Target: Syntaxin N-terminal domain-containing protein from Magnoliopsida (the sequence may be a single domain).

Target sequence: MASPSDSWMREFNEASKLADDIGARIAERSSLPPSGPETQRHVSAIRRKITILGTRLDSLESLLAKLPTPLNIRGTLLCVGKE

Starting binder sequence: MEDEEEREKEEREEERIRKIEELLEKLRRVMKKLKDVGKEIQRYPFSALKKKDKGKAEAWLKPKEMFKKLLRKAKKLIKKLKKLLRKEEKEKDD

Predicted structure:
Amino acid sequence: MASPSDSWMREFNEASKLADDIGARIAERSSLPPSGPETQRHVSAIRRKITILGTRLDSLESLLAKLPTPLNIRGTLLCVGKE
Amino acid sequence: MEDEEEREKEEREEERIRKIEELLEKLRRVMKKLKDVGKEIQRYPFSALKKKDKGKAEAWLKPKEMFKKLLRKAKKLIKKLKKLLRKEEKEKDD
Repeated sequence: MASPSDSWMREFNEASKLADDIGARIAERSSLPPSGPETQRHVSAIRRKITILGTRLDSLESLLAKLPTPLNIRGTLLCVGKE
Repeated sequence: MEDEEEREKEEREEERIRKIEELLEKLRRVMKKLKDVGKEIQRYPFSALKKKDKGKAEAWLKPKEMFKKLLRKAKKLIKKLKKLLRKEEKEKDD
């Protein structure tokens, strides 16, 4: 059972990797013709990655809301994981 | 010499690609800020929060709220990008 902070960290790392990947794919696009089947396949792949990134950002928003914000966090942080 | 309609299609496509690249660059910058704030959240000392220090408790909330705002910005950019990328592949006429 993963704690909310562990889940948030996993999703954050995945989103970061995906964003870097999308950036790399965009740079590769500059080397392709403005149109054509190879370019269309490349754009479709970017579109799919952007859709996945959106889903991960939604998950991150939900996980962020579960992270503790109490003034007395020591014991509360452990209790959040038990819910 | 080429048909004026064909030339206009190419210009429209080039502008769409340029806009996509602009939005993707903005997304890249927002995600970079998300990474920085996220690392700050991961480094936040739980001991400072245990002591009920109002200043330290408020410092914990700052990166959380900033992360949330950056998430919203990223989601807006993704929504715009999804529209442009879908439009490039296919348009709804029916």

All structures and effects on binding are computed estimates, and none has been tested experimentally.

## Mutant 1: Ile17Leu, Lys35Ala, Leu81Val

Ile17Leu, Lys35Ala and Leu81Val are evaluated together against the starting binder, and the predicted effect is strongly unfavorable. In the starting complex, Lys35 on the binder's first helix lies against target Phe12 and Ser16 and forms a salt bridge with target Asp20. Ile17, on the same helix, grazes target Arg29, and Leu81 on the second helix rests on target Ile50.

Alanine has neither the reach nor the charge of lysine, and valine is shorter than leucine, so lost contacts are a plausible cause. However, the mutant cannot be placed reliably on the target, and no single mutation can be blamed. The starting binder remains the reference, the best design so far, on which each mutant is built.

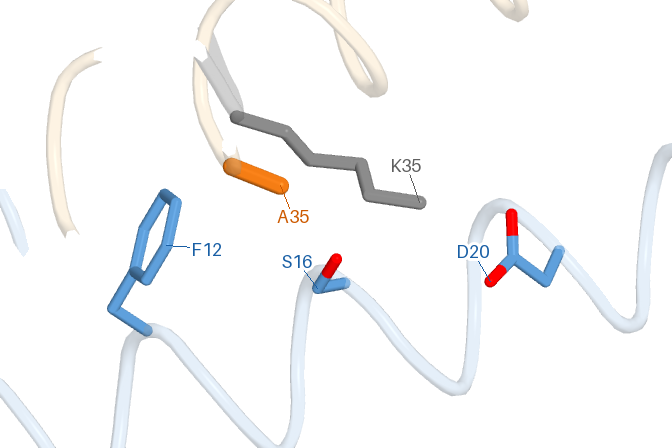
Lys35Ala near target Phe12, Ser16 and Asp20, with the old side chain in gray, the new one in orange and target residues in blue. Here and below, any dashes link polar atoms that lie close in one sampled model; the text goes by what most predictions agree on, which may be fewer bonds.

## Mutant 2: Ile17Val, Lys64Arg, Lys92Leu

With Ile17Val, Lys64Arg and Lys92Leu, the complex is predicted to strengthen. Lys92, near the end of the binder's second helix, has no stable partner, whereas leucine there settles against target Ser35, Thr39, Gln40 and Val43. Val17 gives up the faint touch on target Arg29, and Arg64 does not keep the lysine's contacts with target Leu64 and Thr69.

Elsewhere, binder Lys68 picks up target Leu64, and binder Trp60 loses its hydrogen bond to the backbone of target Pro68. The new nonpolar contact at position 92 is the likeliest source of the gain, though it is not isolated here. All three mutations enter the reference.

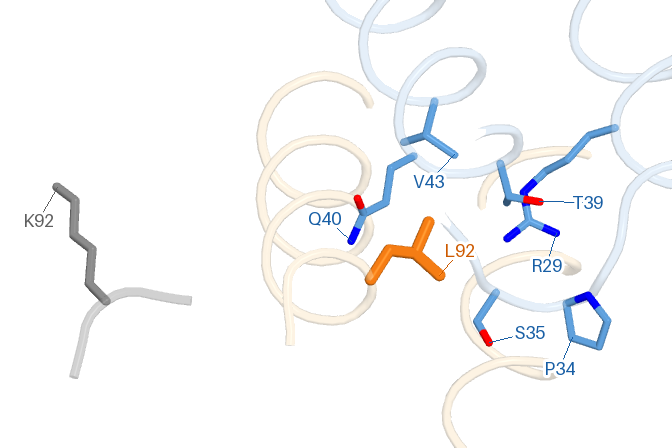
Lys92Leu, with the old binder laid onto the new pose, near target Ser35, Thr39, Gln40 and Val43.

## Mutant 3: Leu34Asn, Leu85Phe

Leu34Asn with Leu85Phe is a large predicted loss for binding. On the binder's first helix, Asn34 still meets target Phe12, but sets a polar amide against a ring that suits leucine better. On the second helix, Phe85 keeps the leucine's contacts with target Ile46, Arg47 and Ile50 and also reaches Ile26.

Nearby, binder Arg86, Glu88 and Glu89 lose their contacts with target Arg47, Val43 and Ser44, respectively, which suggests that the bulky ring pushes this stretch of helix away. Either mutation could be responsible, and neither is kept.

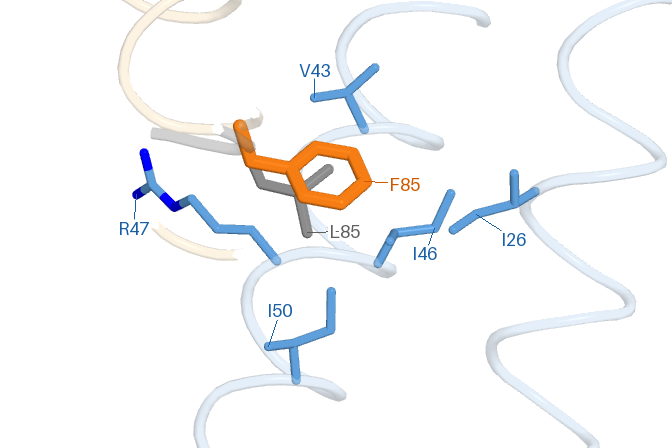
Leu85Phe among target Ile26, Val43, Ile46, Arg47 and Ile50.

## Mutant 4: Lys39Met, Asp93His

For Lys39Met with Asp93His, the computed verdict on binding is neutral. Position 39, on the binder's first helix, has no lasting target contact as either residue. Position 93, at the tip of the second helix, only brushes target Gln40 before and after. Binder Leu49 gains a contact with target Pro68, to no evident benefit. The reference is unchanged.

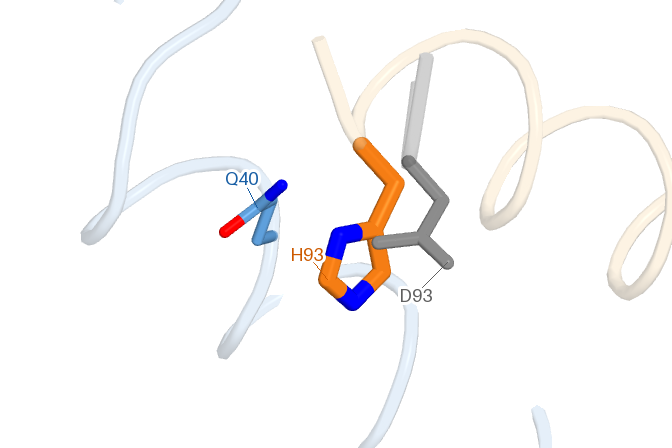
Asp93His beside target Gln40.

## Mutant 5: Phe46Arg, Asp93Ala

After Phe46Arg and Asp93Ala, the complex is expected to hold about as well as before. Phe46, in the loop between the binder's helices, lies on target Pro68 and Cys79, while arginine finds no stable partner. Ala93 stays at the fringe of target Gln40.

Binder Arg64 and Ile78 gain contacts with target Thr69 and Ile50, respectively. These may compensate, or the loop contact may simply contribute little. Neither mutation is carried forward.

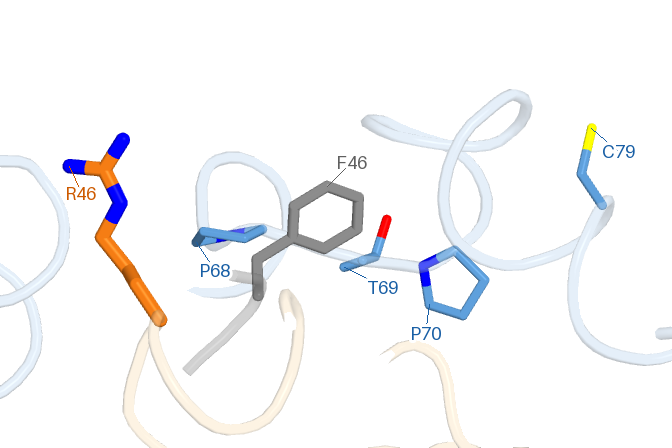
Phe46Arg near target Pro68, Thr69, Pro70 and Cys79.

## Mutant 6: Ile41Thr, Asp93Tyr

Ile41Thr with Asp93Tyr is a loss for predicted binding. Ile41, late in the binder's first helix, leans on target Trp8, and the smaller, more polar threonine loses that contact. Tyr93 just skims target Gln40, as aspartate does. Among other shifts, binder Leu85 leaves target Ile50 and binder Arg86 leaves target Arg47.

Since other replacements at position 93 appear harmless, Ile41Thr is the likelier cause, although a cost from tyrosine cannot be excluded. Both are dropped.

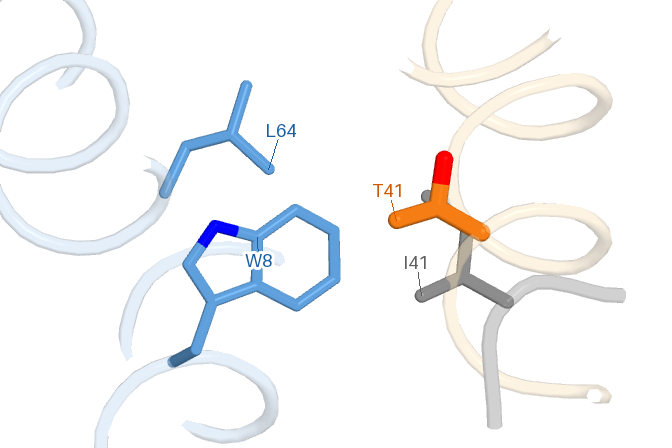
Ile41Thr near target Trp8 and Leu64.

## Mutant 7: Leu24Tyr

Leu24Tyr is assessed alone, and the prediction for binding is favorable. Leu24, midway along the binder's first helix, contacts only target Ile26. Tyrosine extends along the target helix to cover Ile22 and Gly23 as well, and hydrogen bonds to the backbone of Ala19. Glycine has no side chain, so it probably leaves a flat surface that a ring fills well.

Binder Glu21 also gains a hydrogen bond to target Ser30, while binder Gln42 moves off target Trp8. Tyr24 joins the reference.

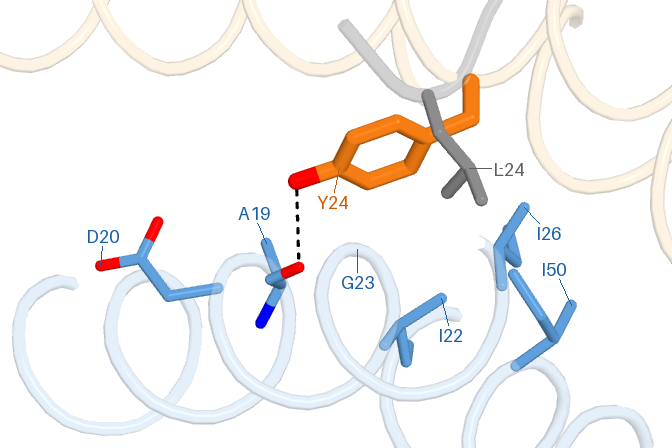
Leu24Tyr along target Ala19, Ile22, Gly23 and Ile26.

## Mutant 8: Leu92Arg

Owing to Leu92Arg, the modeled complex weakens. Of the leucine's partners on the target, arginine keeps Gln40 but loses Ser35, Thr39 and Val43. Binder Glu89 also stops packing against target Arg47.

Lysine at position 92 likewise fails to settle, so this patch appears to prefer a nonpolar side chain to a long, positively charged one. The result supports Lys92Leu as a contributor to mutant 2, and Leu92 stays.

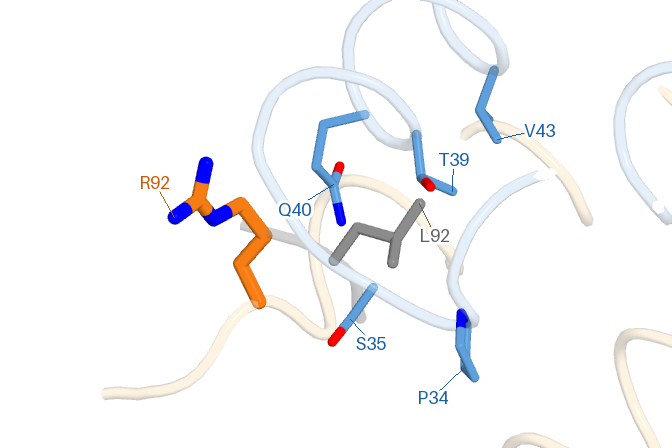
Leu92Arg near target Ser35, Thr39, Gln40 and Val43.

## Mutant 9: Glu21Ile, Leu27Asn, Leu92Phe

Glu21Ile, Leu27Asn and Leu92Phe together are a large loss for computed binding. On the binder's first helix, Ile21 cannot make the glutamate's hydrogen bond to target Ser30 and only grazes Ser30 and Ile26. Position 27 is at the margin of target Leu53 as either residue. Phe92 keeps all the leucine's target partners, though neighboring Asp93 loses a hydrogen bond to target Gln40.

These changes hardly explain so large a drop. One possibility is that Leu27 supports the binder's own hydrophobic core, where asparagine would fit poorly. None of the three is kept.

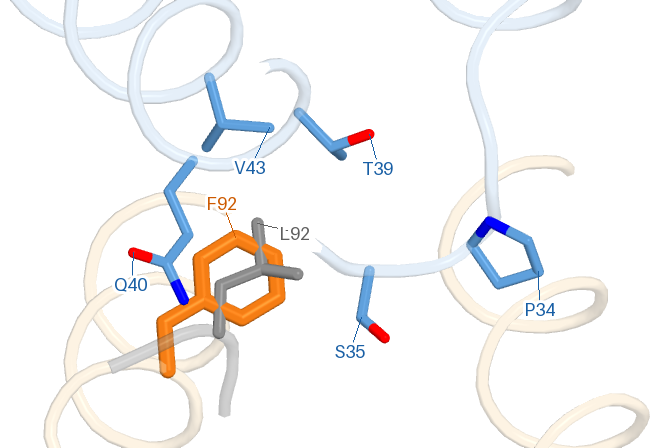
Leu92Phe near target Ser35, Thr39, Gln40 and Val43.

## Mutant 10: Lys51Arg, Glu88Trp

The call on Lys51Arg with Glu88Trp is neutral for predicted binding. Position 51, in the binder's loop, stays clear of the target. Glu88, on the second helix, forms a salt bridge with target Arg29 and touches target Val43. Tryptophan lies against both but gives up the charge pairing.

Binder Glu21 also loses its bond to target Ser30. Added surface may offset these losses, or the polar contacts may be worth little. The reference stands.

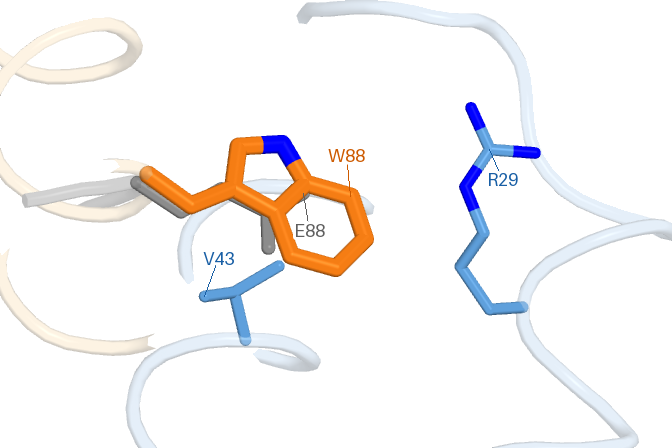
Glu88Trp beside target Arg29 and Val43.

## Mutant 11: Lys82Leu

With Lys82Leu, the complex is predicted to stay about as stable as before. Lys82, on the binder's second helix, contacts target Ile50. Leucine keeps that contact and adds target Arg47. The hydrocarbon portion of lysine probably covers the isoleucine adequately already, and Lys82 is retained.

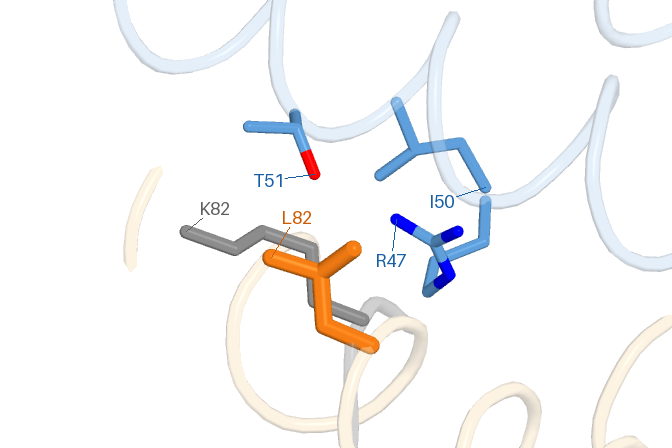
Lys82Leu near target Arg47, Ile50 and Thr51.

## Mutant 12: Leu27Lys, Glu89Asp

Leu27Lys with Glu89Asp is a severe predicted loss for binding. In the reference, Glu89 on the binder's second helix hydrogen bonds to target Ser44 and forms a salt bridge with target Arg47. Aspartate keeps the charge but may be too short to reach them. Leu27 has only slight contact with target Leu53.

The mutant has no dependable modeled position on the target, so its contacts cannot be read. As in mutant 9, a polar residue at position 27 accompanies a large drop, which fits a structural role for the leucine without proving it. Both mutations are discarded.

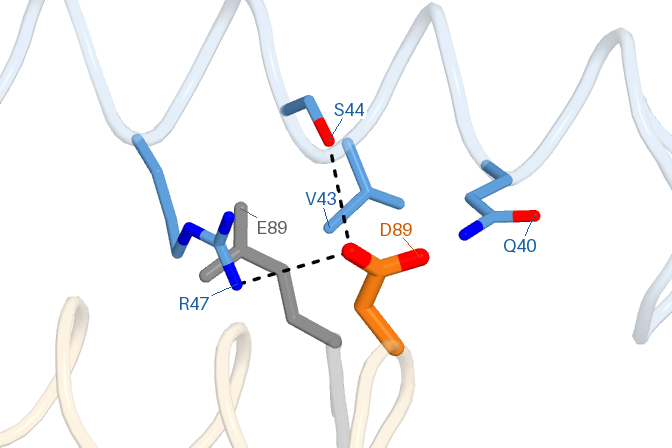
Glu89Asp near target Gln40, Val43, Ser44 and Arg47.

## Mutant 13: Ile20Val

Ile20Val is evaluated for its effect on binding, and the estimate is neutral. Both side chains, on the binder's first helix, rest on target Ile26, so the extra carbon of isoleucine seems unnecessary. Binder Glu21 again loses its bond to target Ser30 with no evident penalty. The reference keeps Ile20.

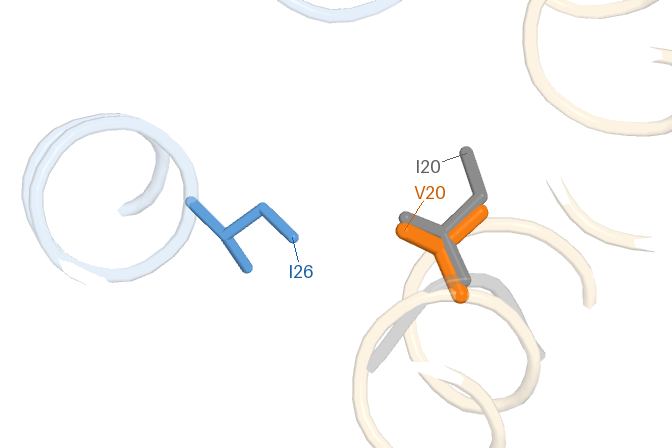
Ile20Val against target Ile26.

## Mutant 14: Tyr24Phe

Tyr24Phe leaves the modeled complex about as strong as before. Without the hydroxyl, the hydrogen bond to the backbone of target Ala19 disappears, but the ring lies across target Ala19, Ile22, Gly23 and Ile26. Binder Arg28 also gains a salt bridge with target Asp20.

Taken with mutant 7, this suggests that the advantage over leucine comes mainly from the aromatic ring. Tyr24 stays.

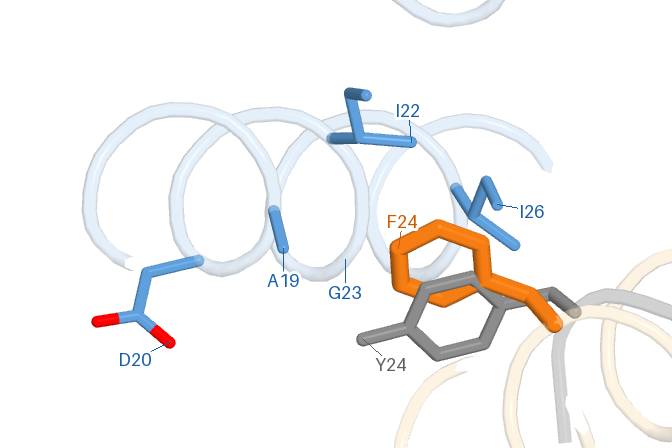
Tyr24Phe along target Ala19, Ile22, Gly23 and Ile26.

## Mutant 15: Phe67Ala, Glu88Ser

Phe67Ala with Glu88Ser is a predicted gain for binding. Phe67, on the binder's second helix, sits among target Trp8, Phe12, Leu60 and Leu64, and alanine keeps only Leu64. Ser88 loses the salt bridge with target Arg29 and makes only glancing contact with it and target Val43.

Both side chains shrink, but the binder's first helix finds new contacts. Leu34 reaches target Trp8, and Gln42 meets target Ser5 and hydrogen bonds to Asp6. Meanwhile, binder Ile41 leaves target Trp8, so that contact is not required in this arrangement. Removing the ring may let the helices seat better, although the two mutations are not separated. Both enter the reference.

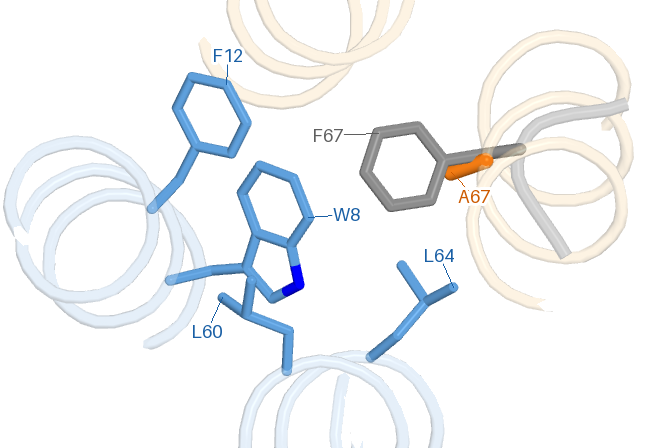
Phe67Ala near target Trp8, Phe12, Leu60 and Leu64.

## Mutant 16: Phe46Ser

Phe46Ser comes out neutral for predicted binding. The phenylalanine in the binder's loop covers target Pro68, Thr69, Pro70 and Cys79, while serine touches only Pro68. Arginine is also tolerated here in mutant 5, so the ring appears to add little despite its broad contact. Phe46 is retained.

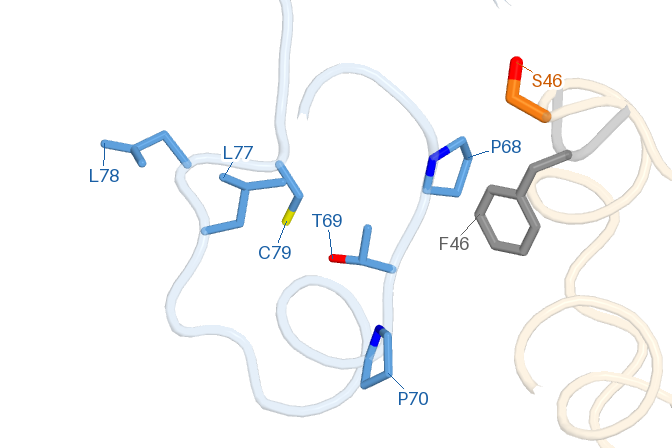
Phe46Ser near target Pro68, Thr69, Pro70 and Cys79.

## Final design

The best design is mutant 15, which carries Ile17Val, Leu24Tyr, Lys64Arg, Phe67Ala, Glu88Ser and Lys92Leu. It is predicted to bind far better than the starting binder, and its interface is modeled with confidence.

Final sequence: MEDEEEREKEEREEERVRKIEELYEKLRRVMKKLKDVGKEIQRYPFSALKKKDKGKAEAWLKPREMAKKLLRKAKKLIKKLKKLLRKSEKELDD

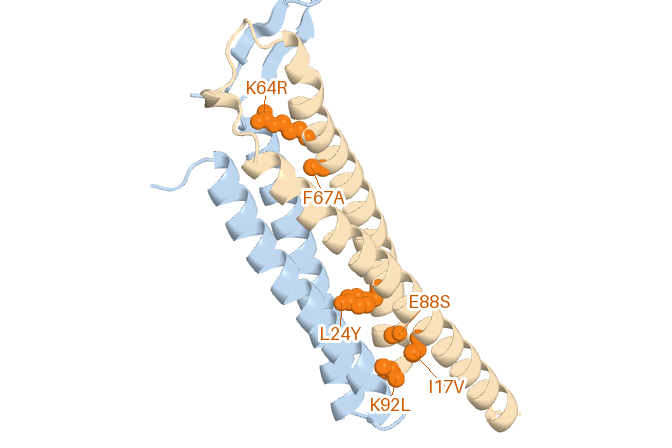
The final complex, with the target in pale blue, the binder in pale orange and side chains that differ from the start as orange spheres.

## What the target wants

The predictions favor two helices that lay mostly nonpolar side chains along the target's helices. The clearest preferences are an aromatic ring at binder position 24, over target Ile22, Gly23 and Ile26, and leucine at position 92, against target Ser35 and Val43.

Between and beside these, binder Met31, Leu34 and Lys35 cover target Phe12, and binder Leu71, Ile78, Leu81 and Leu85 follow the stripe from target Leu60 to Ile46. Binder Lys75 pairs with target Asp58 and Glu61, and binder Glu89 with target Ser44 and Arg47. These contacts are worth preserving, though none is tested alone. Small residues at binder positions 67 and 88 are favored as a pair, while positions 20, 39, 46, 51, 82 and 93 tolerate change.

The predictions argue against a long, positively charged side chain at binder position 92. Less certainly, because the mutations come in groups, they discourage polar residues at 27, 34 and 41, shorter side chains at 35, 81 and 89, and a bulky ring at 85.